The target is a Fic family protein from Corynebacterium hindlerae.

Target sequence: MEENGFASRDWGLLGSALKRPWMTFDGTELYPSIWLKTAALLDSIESSHPLIDGNKRLGALLGIMMLQLHGIDDHMSDDDYWFELVCAIATNHPDIESIASNLETRFSELG

Starting minibinder sequence: MSIIEKIREKLEKLLKGDPESEEDIEEFLFFLLIHHDEIPEEEVVELFSKVKKKYSKNPELVKILDKLEKAYIKARRKVKKIS

The two are predicted to dock like this:
Amino acid sequence: MEENGFASRDWGLLGSALKRPWMTFDGTELYPSIWLKTAALLDSIESSHPLIDGNKRLGALLGIMMLQLHGIDDHMSDDDYWFELVCAIATNHPDIESIASNLETRFSELG
Amino acid sequence: MSIIEKIREKLEKLLKGDPESEEDIEEFLFFLLIHHDEIPEEEVVELFSKVKKKYSKNPELVKILDKLEKAYIKARRKVKKIS
Repeated sequence: MEENGFASRDWGLLGSALKRPWMTFDGTELYPSIWLKTAALLDSIESSHPLIDGNKRLGALLGIMMLQLHGIDDHMSDDDYWFELVCAIATNHPDIESIASNLETRFSELG
Repeated sequence: MSIIEKIREKLEKLLKGDPESEEDIEEFLFFLLIHHDEIPEEEVVELFSKVKKKYSKNPELVKILDKLEKAYIKARRKVKKIS
């Protein structure tokens, strides 16, 4: 039975994950590229587990929405890429730079 | 307060602050998306309709409201496909 929505475990963790891409230090963005911003978001969701269930699906959808809002349209409809990426993040805990490189390699060929 | 009332409160706060802030726009849309199963699509459309009517004399805010509504509906339909 597929889940019909998202059930929150900790809305504070979700709020923190959503703010992370926009964090600054001394007026300078910590994540200045869209690739780093999206990577930071995915890392936070998969590491903090703000939902009881569906954190991988949430991460994938938030990543897609973030890229879309920045003009990077996921027109390929390849749901396996996003699911495999968020699973790898949850399992292997790669650094943010590695996640950002993966995203950039995948989507820079489109534009 | 109800989820729809919370959504309206967040939307109006965005419009009164900096309605072109990418961070605030994304935070608002993500809030809608994570609650998508609690809110029928038609209630979100109705909410945006009421807010557009309230701010109808400000065409720039109406354009922003249109963009937010369209972005949410597109994402919401994608969520239904993935699940």

All structures and binding effects described here are computed predictions, not experimental measurements.

With the starting binder as the baseline, what happens on changing its Val79 to Ala?

Result: The replacement is predicted to be tolerated, and the baseline stays. Alanine touches the target's Leu61 just as valine does, suggesting that this spot on binder helix 4 needs little bulk.

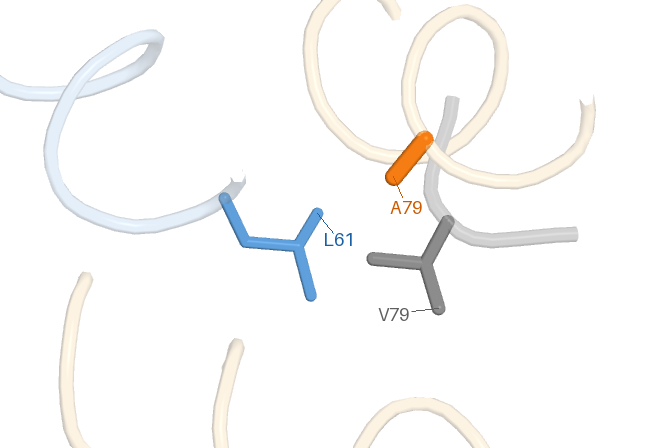
Val79 to Ala beside target Leu61, with the old side chain gray, the new one orange and target residues blue. In every panel, a dashed line is a polar contact in that particular model; the description keeps to bonds found in a majority of the models.

How does the binder fare with Phe30 to Val, Leu33 to Arg and Lys80 to Ser?

Result: The combination is predicted to be damaging and is dropped. No reliable pose emerges. In the baseline, Phe30 rests on target Leu18, Leu62 and Met65, Leu33 on target Leu61 and Met65, and Lys80 has no lasting contact. Removing a ring and adding charge against this oily surface could both hurt.

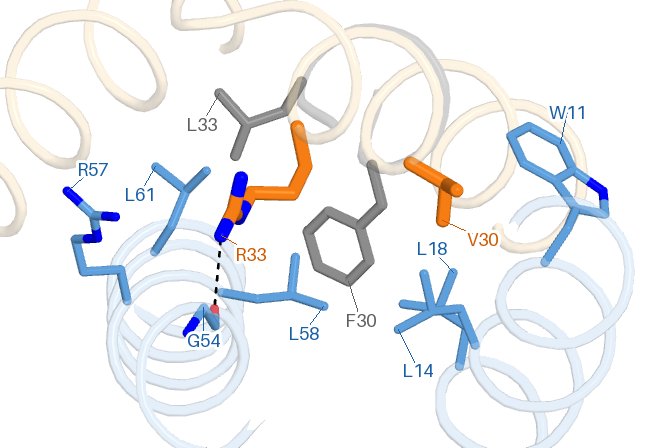
Leu33 to Arg and Phe30 to Val near target Leu18, Leu58 and Leu61.

What follows from Glu27 to Lys, Phe30 to Leu and Lys78 to Ile in the binder?

Result: These too are predicted to be damaging, so the baseline holds. The binder's placement becomes uncertain. Its Glu27 forms a salt bridge with target Lys19, which a lysine might repel, but the changes to Phe30 and to Lys78, which lies against target Ile64, could also contribute.

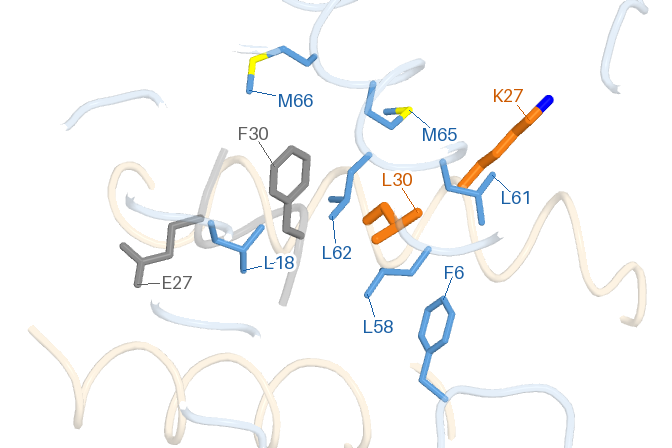
Phe30 to Leu and Glu27 to Lys near target Leu18, Leu62 and Met65.

What if the binder takes Glu26 to Ala and Ile82 to Val?

Result: The pair is predicted to be advantageous and becomes the baseline. Glu26 only grazes target Trp22, Met66 and Leu69, whereas alanine settles against Trp22, as does binder Phe30. Val82 keeps target Arg57 but loses Leu61. Clearing a charge from nonpolar surroundings may help, though neither replacement is tested alone.

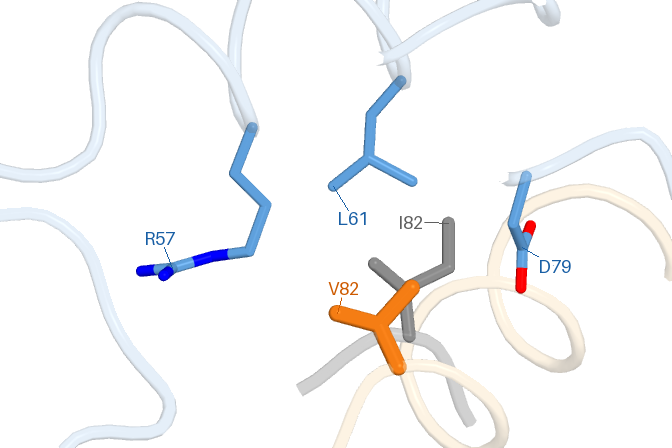
Ile82 to Val beside target Arg57, Leu61 and Asp79.

What is the effect of binder Phe30 to Leu with Tyr72 to Phe?

Result: This design is predicted to be damaging and is set aside. Position 30 trades target Leu18, Trp22, Leu41, Leu62 and Met65 for Trp11 and Leu14, and the salt bridge from binder Glu27 to target Lys19 disappears. Phe72 meets target Leu61 and Met65, where tyrosine only brushes Met65, but this apparently cannot compensate.

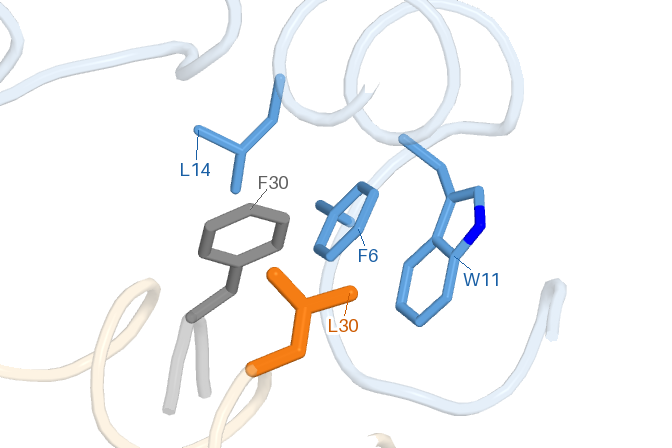
Phe30 to Leu near target Phe6, Trp11 and Leu14, with the old binder superimposed on the new pose.

How about Glu23 to Trp together with Asp37 to Tyr in the binder?

Result: The prediction is strongly damaging, and neither replacement is kept. There is no dependable pose to inspect. In the baseline, Glu23 lies against target Trp22 and the loop residue Asp37 against target Gly5. Large rings may fit these spots poorly, though either could be responsible.

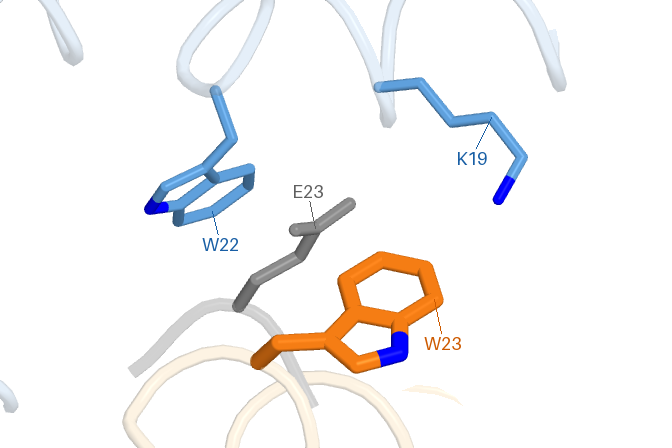
Glu23 to Trp near target Lys19 and Trp22, with the variant superimposed on the earlier pose.

What comes of combining binder Phe30 to Thr with Val79 to Ala?

Result: This pair is predicted to be strongly damaging, leaving the baseline in place. The complex cannot be modelled with confidence. Since Ala79 alone was tolerated earlier, suspicion falls on Thr30, which is probably too small to cover the target surface that Phe30 spans here, from Leu18 to Met65.

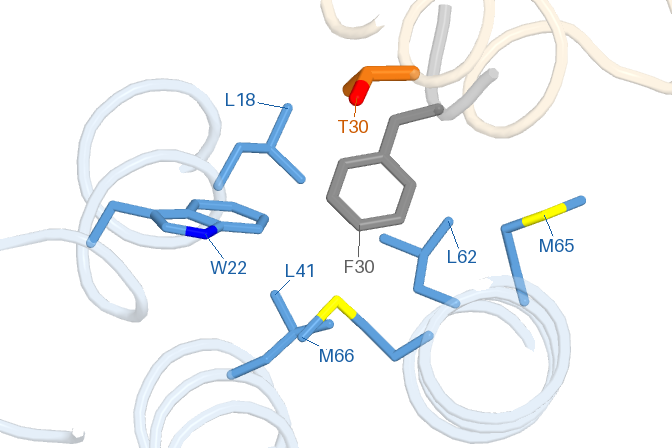
Phe30 to Thr near target Leu18, Trp22, Leu62 and Met65, with the variant superimposed on the earlier pose.

What does Ala26 to Met do in binder helix 2?

Result: It is predicted to be advantageous and enters the baseline. Alanine reaches only target Trp22, while methionine adds Leu62, Met65, Met66 and Leu69. Its long, flexible, uncharged side chain seems well suited to this hydrophobic patch. The pose also shifts: binder Phe30 leaves target Trp22 and gains Trp11, and binder Glu23 forms a salt bridge with target Lys19.

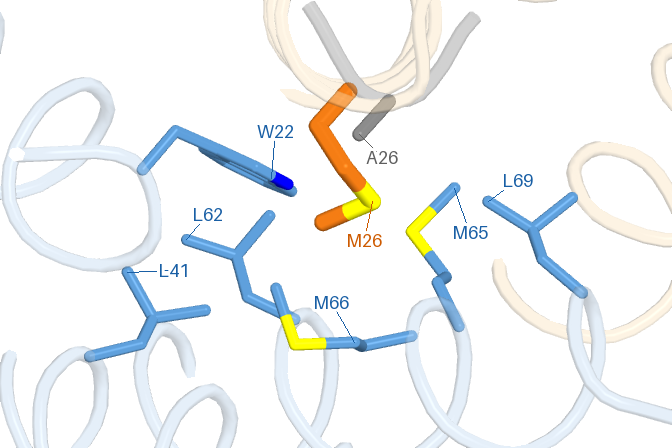
Ala26 to Met among target Trp22, Leu62, Met65, Met66 and Leu69.

Where do binder Glu23 to Val and Ala71 to Glu lead?

Result: Together they are predicted to be damaging and are discarded. Val23 still touches target Trp22 but cannot pair with Lys19, and binder Met26 loses target Leu62. Glu71 makes hydrogen bonds to target Gln68, which alanine scarcely reaches, yet these seem not to offset the losses.

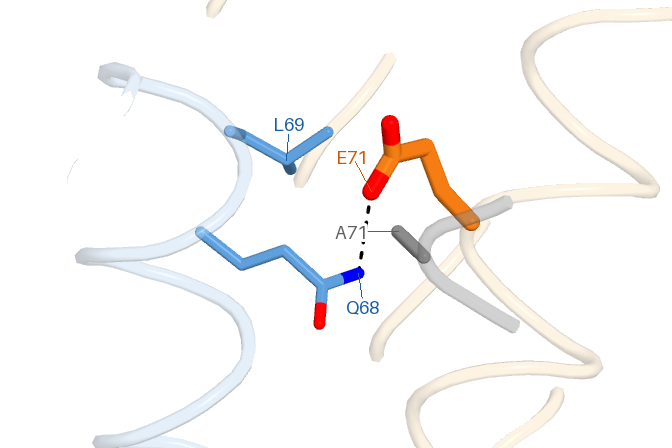
Ala71 to Glu beside target Gln68 and Leu69.

What about binder Glu23 to Asp alone?

Result: The replacement is predicted to be damaging, so Glu23 stays. Aspartate keeps the charge and the contact with target Trp22, but the salt bridge to Lys19 goes, and binder Met26 loses target Met65. Being one carbon shorter, aspartate probably lacks the reach.

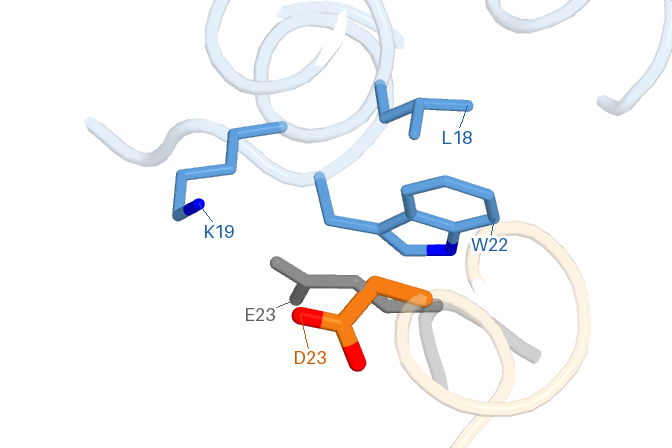
Glu23 to Asp near target Leu18, Lys19 and Trp22.

How does the binder respond to Lys50 to Glu plus Val82 to Trp?

Result: The design is predicted to be advantageous, and both replacements carry forward. Valine touches only target Arg57. Tryptophan also covers Ala60, Leu61 and Ile64 and hydrogen-bonds to Asp79, as suits a broad ring with a polar NH. Binder position 50 has no steady target contact either way, so tryptophan is the likelier cause, though it is not isolated.

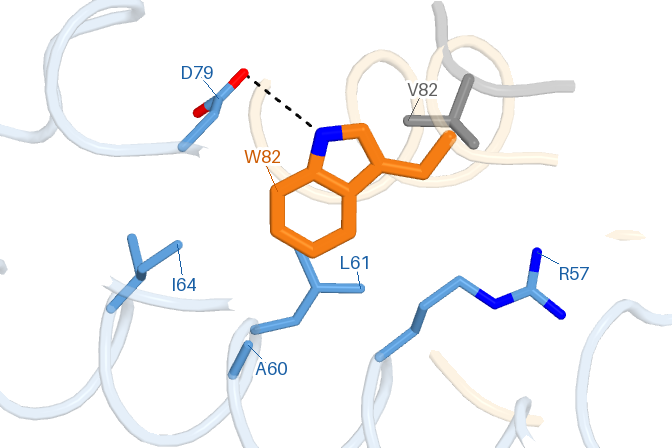
Val82 to Trp among target Arg57, Ala60, Leu61, Ile64 and Asp79.

What happens with Ala75 to Glu in binder helix 4?

Result: A strongly damaging effect is predicted, and Ala75 remains. Alanine sits against target Met65. Glutamate touches Ile64 as well, while binder Glu27 loses target Leu18. The added contact probably comes at the price of pressing a charge onto nonpolar side chains without a partner.

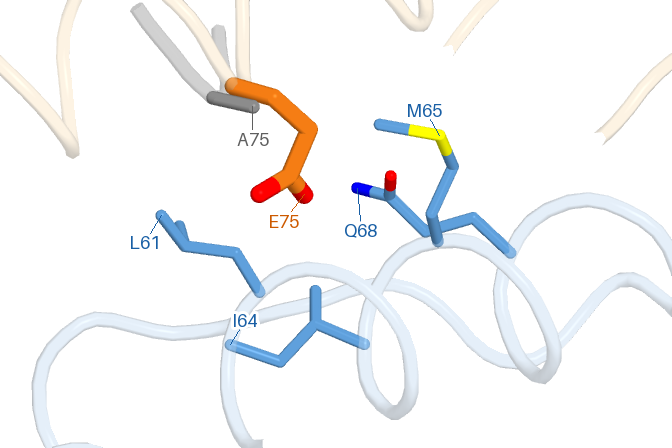
Ala75 to Glu near target Leu61, Ile64, Met65 and Gln68.

What does Asp37 to Glu do in the binder's loop?

Result: This is predicted to be tolerated, with no change of baseline. Aspartate hydrogen-bonds to the backbone of target Asn4, whereas glutamate holds no steady contact. That bond may matter little, or a new one from binder Lys67 to the backbone of target Leu69 may balance its loss.

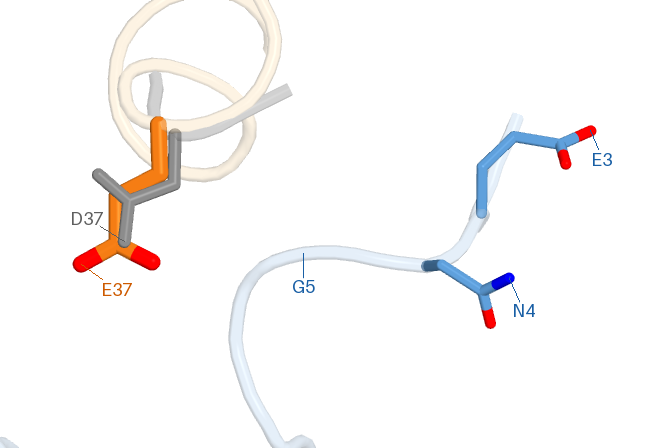
Asp37 to Glu near target Glu3, Asn4 and Gly5.

And binder Ile34 to Met?

Result: The replacement is predicted to be tolerated, and the baseline keeps Ile34. Both side chains rest on target Trp11, and methionine also reaches Phe6. Either nonpolar residue appears to serve.

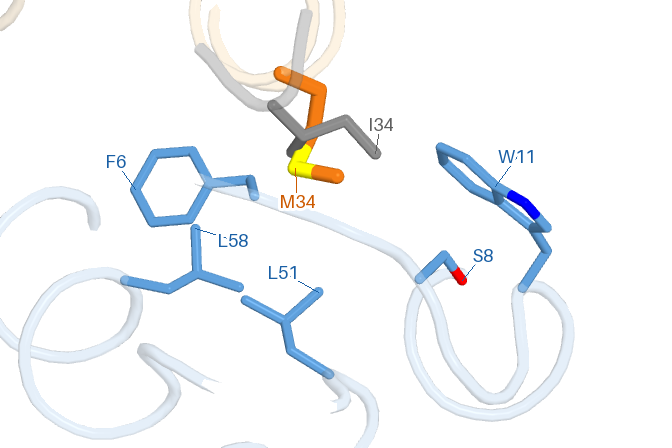
Ile34 to Met near target Phe6, Trp11 and Leu58.

What follows from binder Glu27 to Val with Phe31 to Ala?

Result: The two are predicted to be damaging and are not retained. Valine gives up Glu27's salt bridge to target Lys19 and its contact with Leu18. Binder position 31 has no steady target contact before or after, which points to the lost glutamate, although Phe31 could matter indirectly.

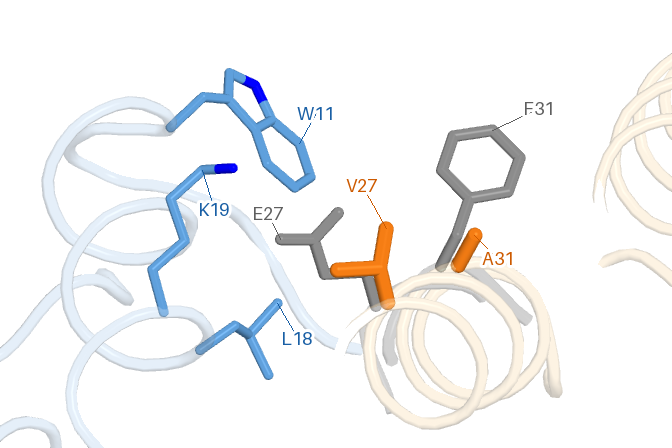
Glu27 to Val and Phe31 to Ala near target Trp11, Leu18 and Lys19.

How do Glu22 to His and Phe31 to Gln affect the binder?

Result: They are predicted to be damaging, so the baseline stands. Histidine preserves the hydrogen bond to target His70 but exchanges Trp22 for Leu69, and binder Glu27 loses target Leu18. Gln31, like Phe31, forms no lasting target contact. The contacts do not settle which replacement is responsible.

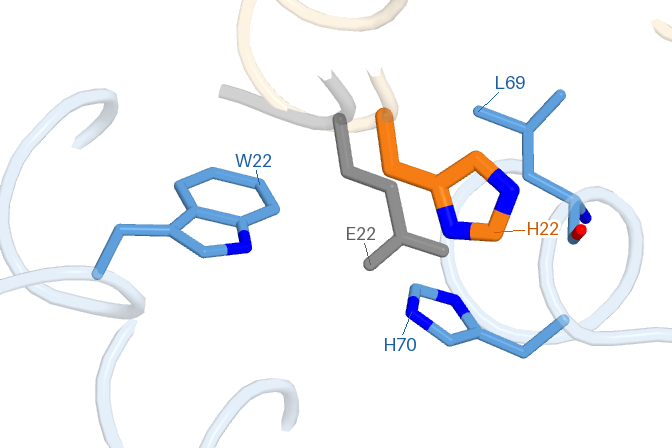
Glu22 to His beside target Trp22, Leu69 and His70.

What is the effect of binder Leu68 to Met?

Result: It is predicted to be advantageous and joins the baseline. Leucine has no steady target contact, and methionine only skims target Leu69, which hardly explains the gain. The benefit may be indirect, since binder Leu29, Lys70 and Ala71 now meet target Leu69, Gln68 and Met65, respectively.

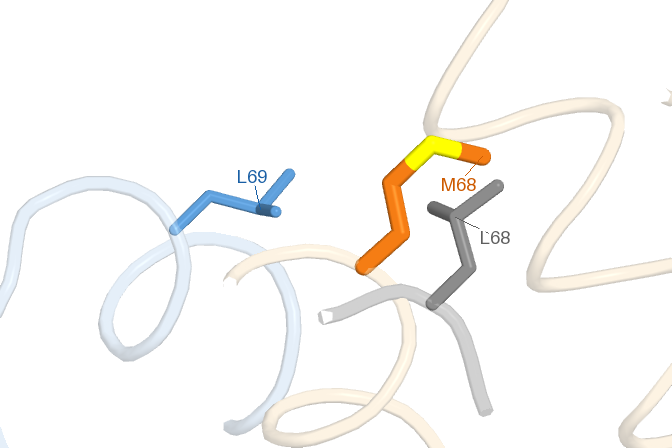
Leu68 to Met beside target Leu69.

What if the binder takes Phe30 to Thr, His35 to Glu and Val79 to Ala?

Result: The trio is predicted to be advantageous and forms the new baseline. Thr30 retains target Leu14, Leu18 and Leu62 but gives up Trp11 and Leu58. Glu35 touches target Trp11, where histidine has no steady contact, and Ala79 keeps target Leu61. Binder Met26 gains target Leu18, and binder Ile34 gains target Leu58.

Thr30 with Ala79 was predicted to be strongly damaging before Met26 arrived. Neighbors may now share the ring's work, but the backgrounds differ in several places and no single replacement can take the credit.

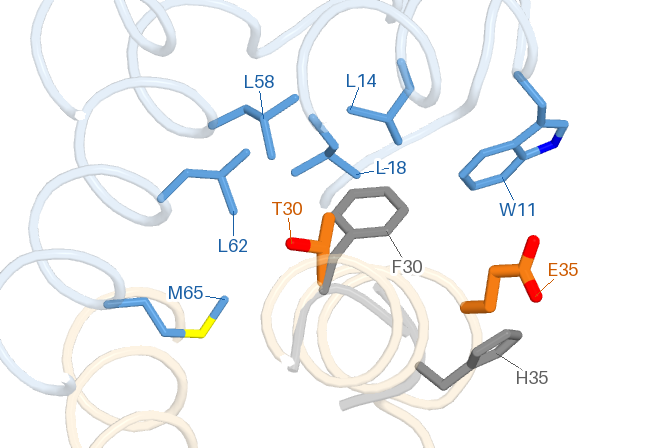
Phe30 to Thr and His35 to Glu near target Trp11, Leu14, Leu18 and Leu62.

What does binder Ala71 to Phe do?

Result: The replacement is predicted to be damaging, and Ala71 stays. The ring keeps target Gln68 and Leu69 but loses Met65, and binder Glu23 loses its salt bridge with target Lys19. Extra bulk may nudge the binder out of position.

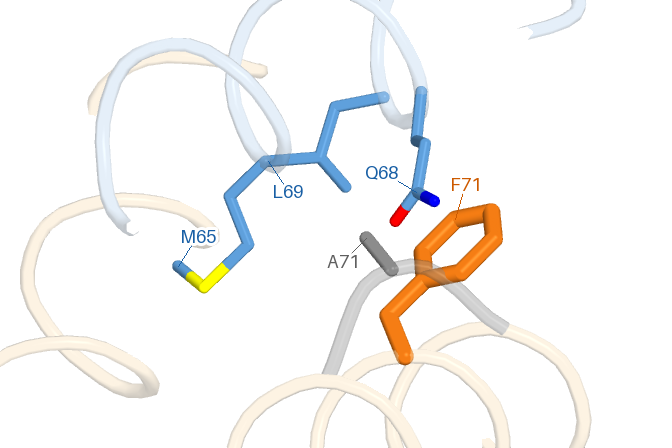
Ala71 to Phe beside target Met65, Gln68 and Leu69.

The best design overall is the baseline carrying Met26, Thr30, Glu35, Glu50, Met68, Ala79 and Trp82. It is predicted to be strongly advantageous relative to the start, with a confidently modelled interface.

Final sequence: MSIIEKIREKLEKLLKGDPESEEDIMEFLTFLLIEHDEIPEEEVVELFSEVKKKYSKNPELVKILDKMEKAYIKARRKAKKWS

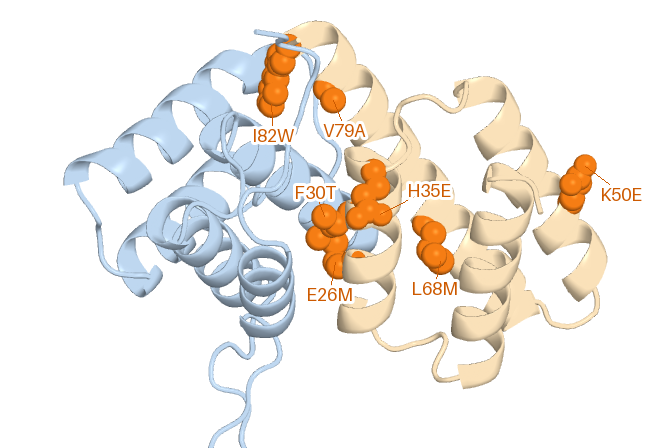
The final complex, with the target pale blue, the binder pale orange and side chains that differ from the start as orange spheres.

The predictions favor a binder whose helices 2 and 4 cover the target's hydrophobic face. Binder position 26 prefers a long nonpolar side chain, methionine, against target Trp22, Leu62, Met65, Met66 and Leu69. Binder Leu29, Leu33 and Ile34 continue that surface, and tryptophan at 82 appears to suit the patch around target Arg57, Leu61 and Ile64. Methionine is favored at binder position 68, perhaps indirectly. Binder position 30 depends on context: every design that replaces phenylalanine before Met26 arrives fares worse, while threonine fits the final setting.

At the rim, the predictions favor binder glutamates at 23 and 27 to pair with target Lys19, and at 22 beside target Trp22 and His70. Alanine suits binder positions 71 and 75, close against target Met65, and suffices at 79. The predictions disfavor shortening Glu23, removing either partner of target Lys19, adding bulk at 71 and putting glutamate at 75.